Target, an SCP2 domain-containing protein: MVCYIMAKFPSDEWVSEYCNRLNNNPDYADAGKTWEGDILFVVQPDENYSKTEYIYIDLYHGKCRSAKYVHEGEEVPKAEFRYVGKYGNWIRLLNKEIDPIQGILTGKFKLEGSMMKIMRYTKAAKEMVNTAAQVKTEF

Starting design, an 86-residue minibinder: EEEDEEEEGLNFEELKKHIEFLLNFLRNAIKFLKEEGKMSDEEVKVQFKLYREYRKEAKKPKDEGDKKKLKKAIRQVIRQLFKLIQ

Co-folded model of the target and the binder:
Amino acid sequence: MVCYIMAKFPSDEWVSEYCNRLNNNPDYADAGKTWEGDILFVVQPDENYSKTEYIYIDLYHGKCRSAKYVHEGEEVPKAEFRYVGKYGNWIRLLNKEIDPIQGILTGKFKLEGSMMKIMRYTKAAKEMVNTAAQVKTEF
Amino acid sequence: EEEDEEEEGLNFEELKKHIEFLLNFLRNAIKFLKEEGKMSDEEVKVQFKLYREYRKEAKKPKDEGDKKKLKKAIRQVIRQLFKLIQ
């Protein structure tokens, strides 16, 4: 394996590895092959994490075209979708303890954007989390 | 014993907003499955009737004293949604 180094979630390293893994995941390529749209991941503070964090991901036809960890002081990009949850729930998601759609249904995550479009791509959403879970992550 | 995790510390007003979101999602899920040809016309009628009943039940809780009743209604809608999107 080319990368055994754990990357902090979130960080430039984590976001770069995630985007790279998406581009090398044939299951995601298939599930997301008609998807066009960008997503902003929002990590909210909780008792164990004091910052709000933003990750921007540009997804197009089964590819991650670019991804960005938004640094303090930088302008937060606008995106078609926002997926918002507390730091602790992001840990559970990345450990595959929460399904990404079930997370919305139970209120652990909030989705801003068209739910109808998400309904067409639930398999892609699951593969995005499967891919994220493969990143060697330090919390 | 609850199988689904309860809403994380949501107050009554937040729970009301959440069930409205869930009901809108349920309506759209039924429409989606119909459009995809994955639900017969007869089942669509049953599911919309059930959706209307859930919406009626969602209006019955009035205030913080009804919070448990509202959570129960939320769990019912979540359970139905989970069945439909599997």
């Amino acid at each position: 394996m080319v990368c055994y180094i754990m990357a902090k979630f979130p960080s430039d390293e984590w976001v770069s590895e995630y985007c790279n893994r998406l581009n090398n995941n044939p299951d995601y390529a298939d599930a997301g092959k008609t998807w066009e749209g960008d997503i902003l991941f929002v990590v909210q503070p909780d008792e164990n994490y004091s910052k709000t964090e933003y990750i921007y991901i540009d997804l197009y036809h089964g590819k991650c075209r670019s991804a960005k960890y938004v640094h303090e002081g930088e302008e937060v990009p606008k995106a078609e979708f926002r997926y918002v949850g507390k730091y602790g729930n992001w840990i559970r998601l990345l450990n595959k303890e929460i399904d990404p759609i079930q997370g919305i249904l139970t209120g652990k995550f909030k989705l801003e954007g068209s739910m109808m479009k998400i309904m067409r791509y639930t398999k892609a959403a699951k593969e995005m989390v499967n891919t994220a879970a493969q990143v060697k992550t330090e919390f | 014993e609850e199988e689904d995790e309860e809403e994380e510390g949501l107050n009554f007003e937040e729970l009301k907003k959440h069930i409205e979101f869930l009901l809108n999602f349920l309506r759209n899920a039924i429409k989606f499955l119909k459009e995809e040809g994955k639900m017969s016309d007869e089942e669509v009628k049953v599911q919309f009737k059930l959706y209307r009943e859930y919406r009626k039940e969602a209006k019955k809780p009035k205030d913080e004293g009804d919070k448990k009743k509202l959570k129960k209604a939320i769990r019912q809608v979540i359970r139905q949604l989970f069945k439909l999107i599997q």

The site is a largely hydrophobic, helical surface of the target that includes Ile101, Ile104, Leu105, Met115, Met116 and Met119, with Gln102, Thr106 and Arg120 alongside. The binder covers it with helices 1 and 3, and its His18 hydrogen-bonds to the backbone of target Leu105. All structures here are computed, and each outcome is inferred from a model's assessment of the interface, not from measurement. Every variant is compared with the template, the best design so far.

What does E5Q+L22V do to the starting design?

The pair is predicted to be damaging. In helix 1, Leu22 rests against target Leu105, which the shorter valine only grazes, and binder Ile85 loses target Met119. Gln5, in the N-terminal loop, gives up a faint touch on target Thr106. Looser hydrophobic packing is a plausible cause, though this variant alone cannot separate the mutations.

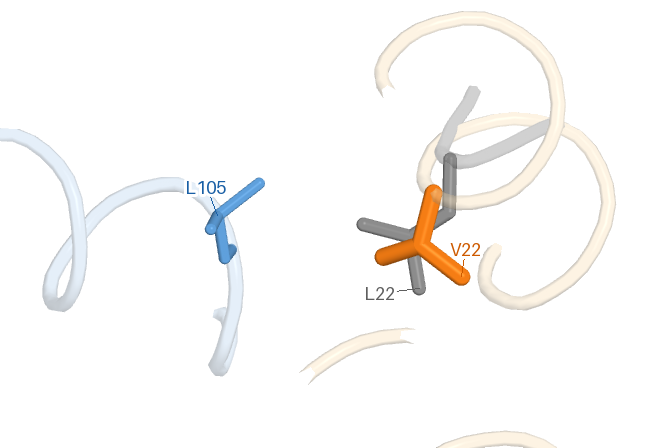
L22V beside target Leu105, with the old side chain gray, the new one orange and the target's residues blue. Only one of the repeated predictions is pictured each time, with dashes for its possible hydrogen bonds; some don't hold up in repeat predictions, and the text doesn't count them.

How does E35F, in helix 1, fare?

The model sees little difference. Neither glutamate nor phenylalanine keeps in contact with the target, so the added ring has nothing there to bury itself against. The template stays.

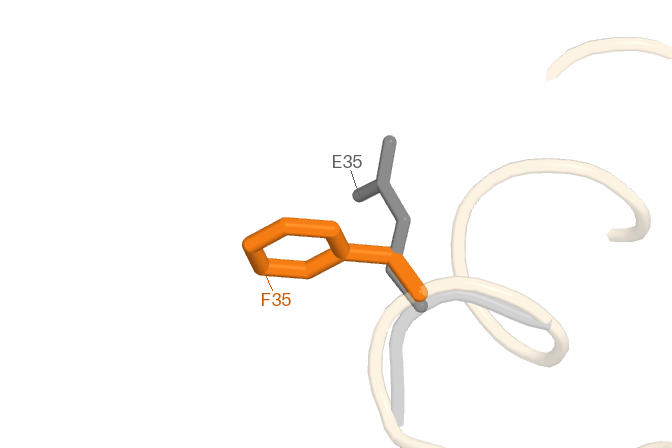
E35F, with the old binder laid onto the new pose and no target residue near enough to draw.

What happens with E5Q alone?

It is predicted to be tolerated, with no gain. The loop again loses its faint contact with target Thr106, apparently at no cost. This points to L22V as the likely source of the earlier damage.

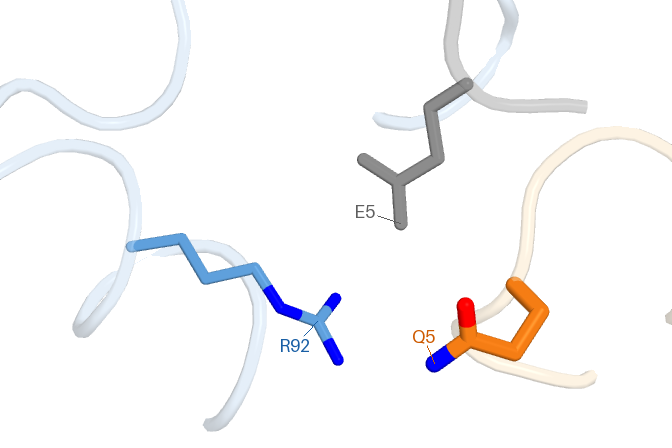
E5Q and target Arg92, with the old binder laid onto the new pose.

How does helix 3 respond to I78V+I85Q?

This variant is less likely to bind, by the model. Val78 keeps target Leu105 but no longer reaches Thr106, while Gln85 touches target Met119 without Ile101. The pose shifts, and binder Phe21 loses target Met115. Either a smaller side chain or a polar one could loosen the fit to this greasy surface.

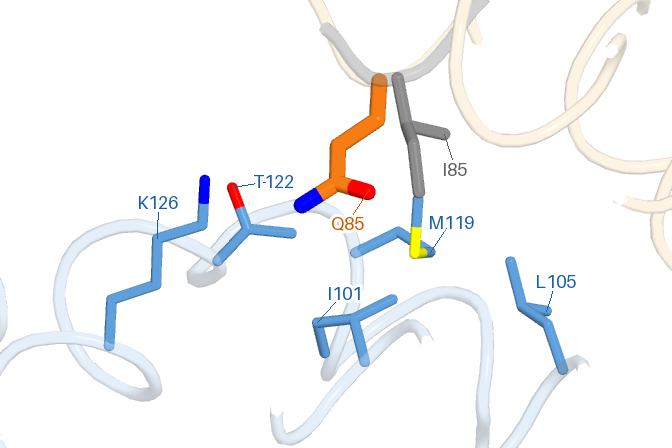
I85Q among target Ile101, Leu105, Met119, Thr122 and Lys126.

What comes of E7V+E8Q in the N-terminal loop?

Predicted binding is essentially unchanged, and the starting design remains the template. Val7 brushes target Thr106 as the glutamate does, and position 8 has no lasting partner either way. These two negative charges seem dispensable.

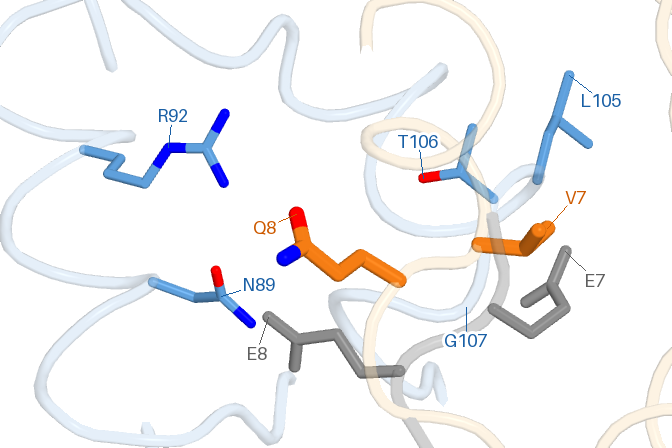
E7V+E8Q near target Arg92, Leu105, Thr106 and Gly107.

What is the effect of F25W, in helix 1?

It is expected to enhance affinity, and it becomes the template. Phe25 lies against target Leu105, Met115 and Met119, whereas tryptophan trades Met119 for Ile104. Binder Phe82 also gains contact with target Leu105. The broader indole ring probably fills this hydrophobic space more fully.

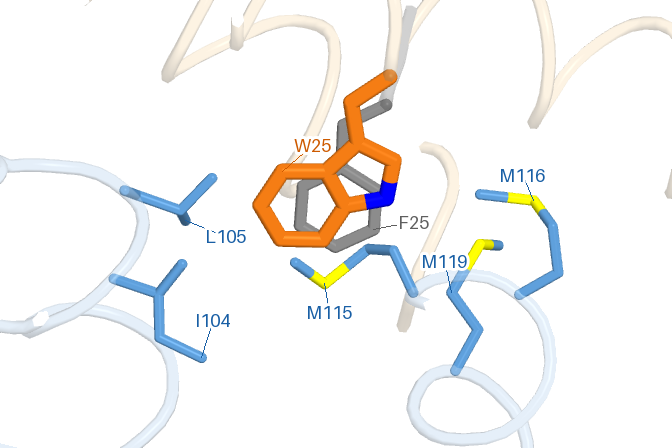
F25W with target Ile104, Leu105, Met115, Met116 and Met119.

And W25M at the same position?

The model finds it far less likely to bind. Methionine retains target Leu105 and Met115 but misses Ile104. Binder Phe21 also loses target Met115, and the salt bridge from binder Glu36 to target Arg120 disappears. Hydrophobicity alone seems insufficient, as a slim, flexible chain cannot supply the bulk of a rigid ring. Trp25 stays.

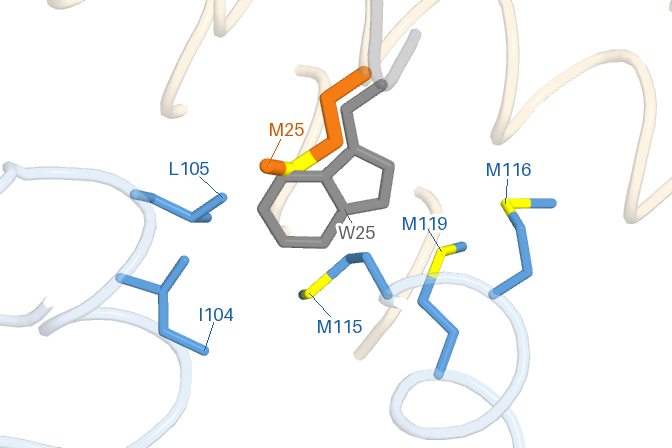
W25M with target Ile104, Leu105, Met115, Met116 and Met119.

What does the charge reversal K17E do?

It is predicted to be neutral and is not kept. Although next in sequence to the binder's His18, this helix 1 position makes no regular target contact with either charge.

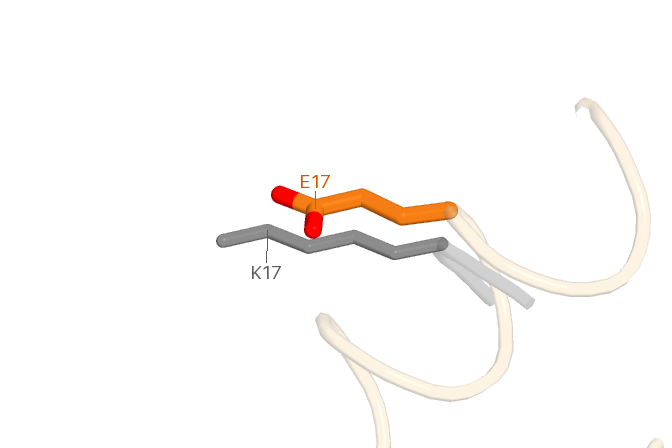
K17E, with no target residue close enough to draw.

How does the loop take E3D+E7T?

The pair is predicted to be advantageous, and both mutations enter the template. Position 3 stays clear of the target. Glu7 has no stable contact in the outgoing template, but Thr7 forms a backbone-to-backbone hydrogen bond with target Thr106. Threonine favors extended conformations and may help align the main chain, although E3D is not tested separately.

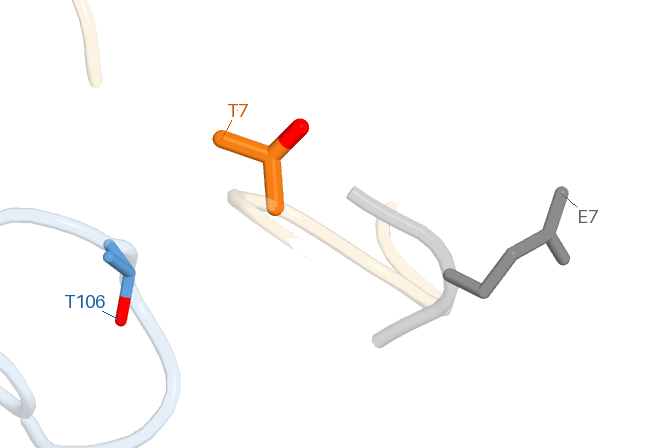
E7T and target Thr106, with the old binder laid onto the new pose.

Where does E20R+W25M lead?

It is expected to reduce affinity sharply. Position 20 in helix 1 stays out of the interface, while Met25 again misses target Ile104, and binder Phe21 loses both target Ile104 and Met115. A new contact between binder Phe82 and target Asp99 does not compensate. Since W25M alone is also very damaging, losing the ring is the likely explanation.

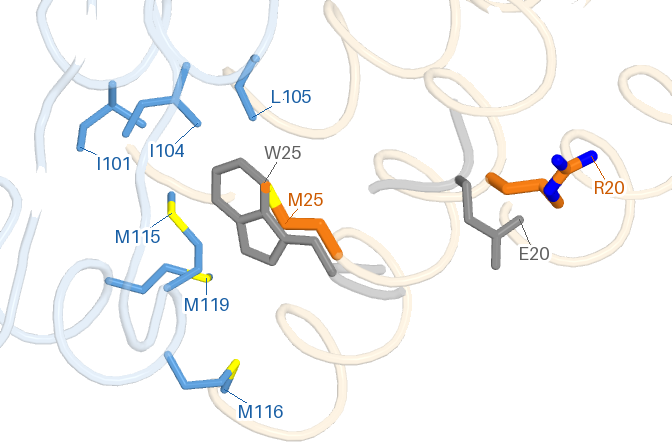
E20R+W25M, with target residues including Ile101, Ile104, Leu105 and Met115.

What follows from E6M+L81E?

The predicted damage is large. Met6 lies against target Thr106 just as the loop's glutamate does, and Glu81 in helix 3 still meets target Leu105. Binder Trp25 even gains target Met119, so lost contacts do not explain the result. One possibility is the cost of placing a carboxylate against a leucine, where it is poorly solvated.

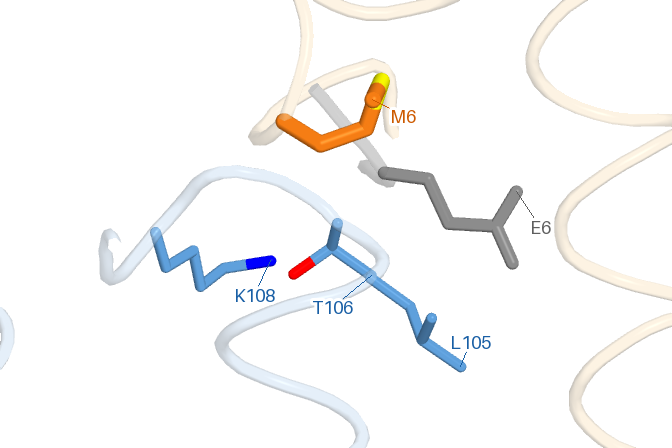
E6M beside target Leu105, Thr106 and Lys108.

What about L10M+N28D?

By the model, this variant is more likely to bind, and it takes over as the template. In the loop, Met10 reaches target Gly107, which leucine does not reliably touch. In helix 1, Asp28 keeps the asparagine's contact with target Met116. Methionine's longer reach may extend the interface, but the benefit cannot be assigned to one mutation.

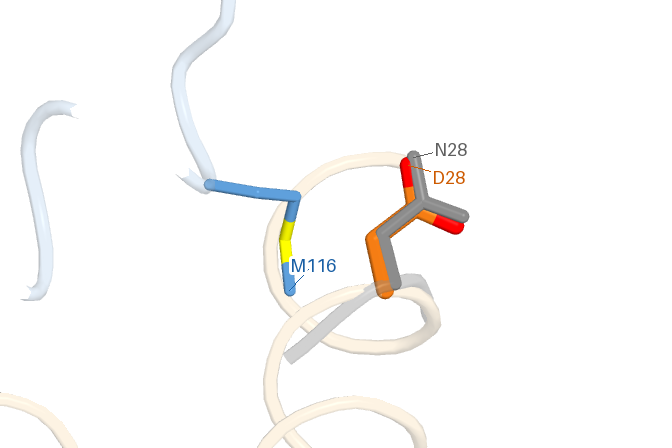
N28D next to target Met116.

How does helix 1 respond to H18M+F32W?

The pair is predicted to be severely damaging, and the model can no longer place the binder with confidence. In the template, His18 hydrogen-bonds to the backbone of target Leu105, and Phe32 lies across target Met116, Met119 and Arg120. Methionine cannot donate that bond, and tryptophan may be too large for its spot, but the uncertain structure confirms neither idea.

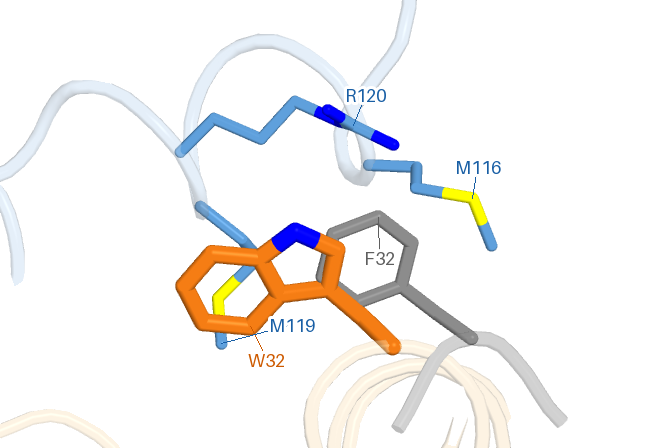
F32W with target Met116, Met119 and Arg120.

What does E2P do at the N-terminus?

It is predicted to be tolerated but brings no advantage, so the template stands. Proline restricts the backbone, but neither it nor the glutamate engages the target here.

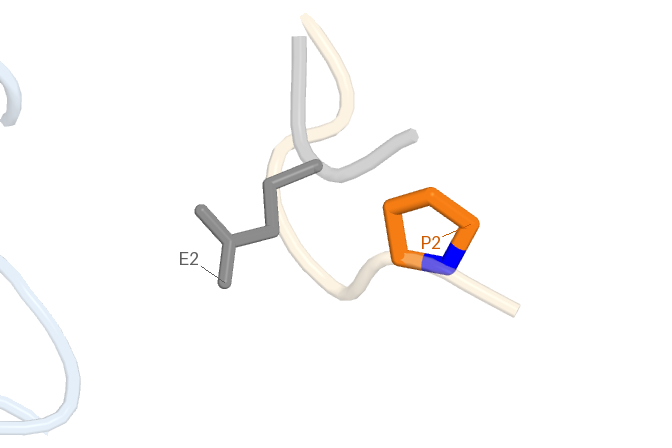
E2P, with no target residue within drawing range.

What is the result of E6L+L81V?

Expected affinity hardly moves, and the template is retained. Leu6 maintains the contact with target Thr106, and Val81 the one with target Leu105. Since a hydrophobic residue at position 6 and a smaller one at 81 are accepted together, the charge on Glu81 becomes the stronger suspect in E6M+L81E.

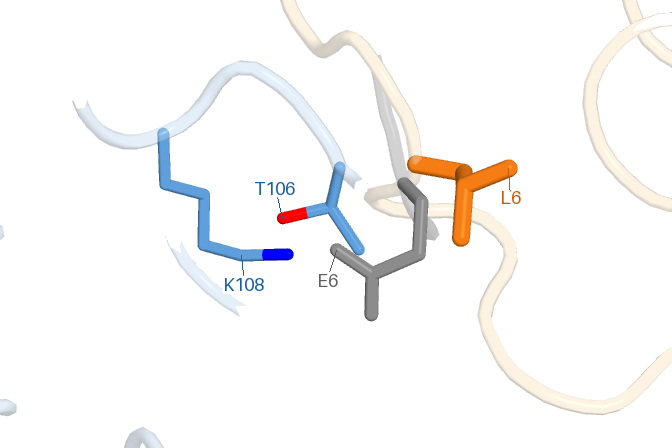
E6L near target Thr106 and Lys108.

How does H18S+I78Q compare?

It is much less likely to bind, according to the model. The short Ser18 loses the hydrogen bond to the backbone of target Leu105. Gln78 bonds to that backbone instead, but gives up isoleucine's packing against target Leu105 and Thr106. The binder's loop also rearranges: Glu6 moves from target Thr106 to Lys108, Thr7 loses its backbone bond, and Met10 leaves target Gly107. The replacement bond apparently cannot offset these losses, and either mutation could be responsible.

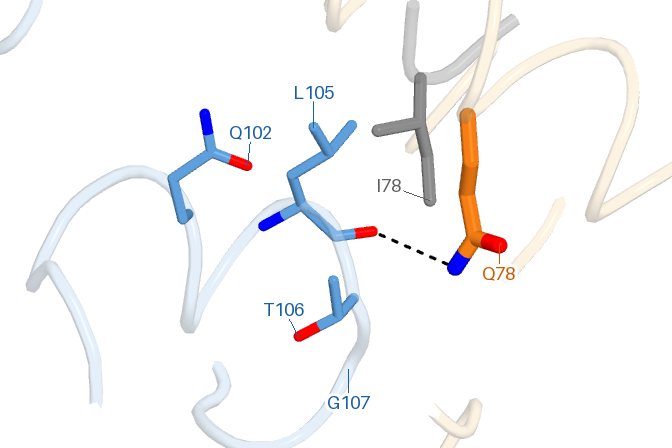
I78Q among target Gln102, Leu105, Thr106 and Gly107.

What does F82W, in helix 3, bring?

It is predicted to be advantageous and is carried forward. Tryptophan keeps the phenylalanine's contacts with target Gln102 and Leu105 and adds Ile101. Binder Trp25 now reaches target Ile101 too, and binder Glu5 forms a salt bridge with target Lys108. The larger ring probably helps the two helices close around the hydrophobic patch.

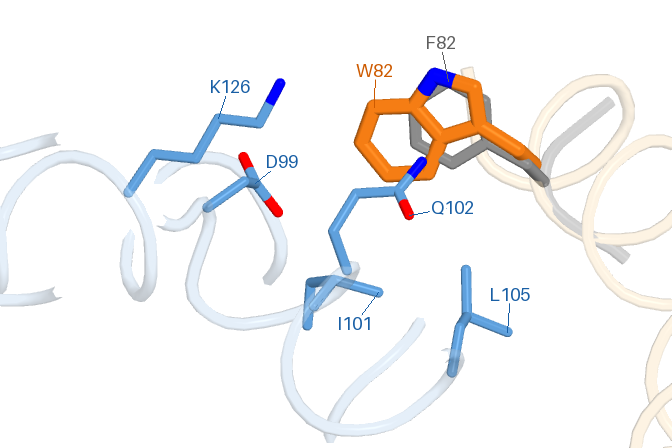
F82W with target Asp99, Ile101, Gln102, Leu105 and Lys126.

The best design overall carries E3D+E7T+L10M+F25W+N28D+F82W. By the model, it is far more likely to bind than the starting design, and its interface is confidently placed.

Final sequence: EEDDEETEGMNFEELKKHIEFLLNWLRDAIKFLKEEGKMSDEEVKVQFKLYREYRKEAKKPKDEGDKKKLKKAIRQVIRQLWKLIQ

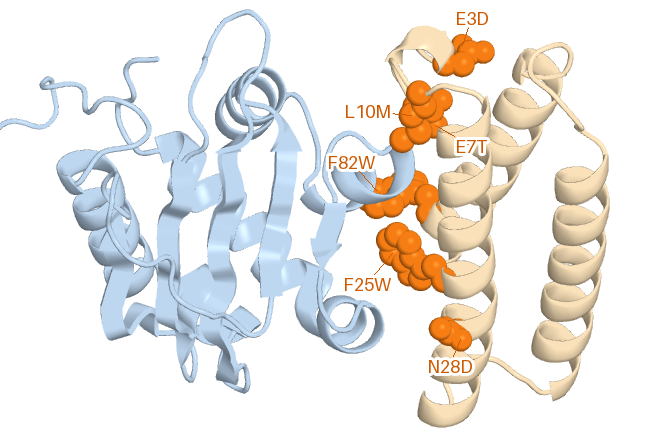
The final complex, with the target pale blue, the binder pale orange and the side chains that differ from the start as orange spheres.

What does this target want from a binder?

The predictions favor a close hydrophobic fit around target Ile101, Ile104 and Leu105. The clearest preferences are for tryptophan at binder positions 25 and 82, each supported by a single mutation. Leu22, Ile78, Leu81 and Ile85 complete this core, while Phe21, Ala29 and Phe32 cover the target's methionines. His18 appears worth keeping for its hydrogen bond to the target backbone, though it is only ever replaced alongside another residue.

At the rim, the favored design has Thr7 pairing with the backbone of target Thr106 and Met10 against target Gly107. Binder Glu5 forms salt bridges with target Arg92 and Lys108, as does binder Glu36 with target Arg120, although the value of these charges in the final design is untested.

The predictions argue against methionine at position 25 and, less directly, against shortening Leu22 or putting polar or charged side chains at 78, 81 and 85. Tryptophan is not a general remedy, since the variant carrying it at 32 fares badly. The substitutions tried away from the interface, at 2, 17 and 35, make little predicted difference.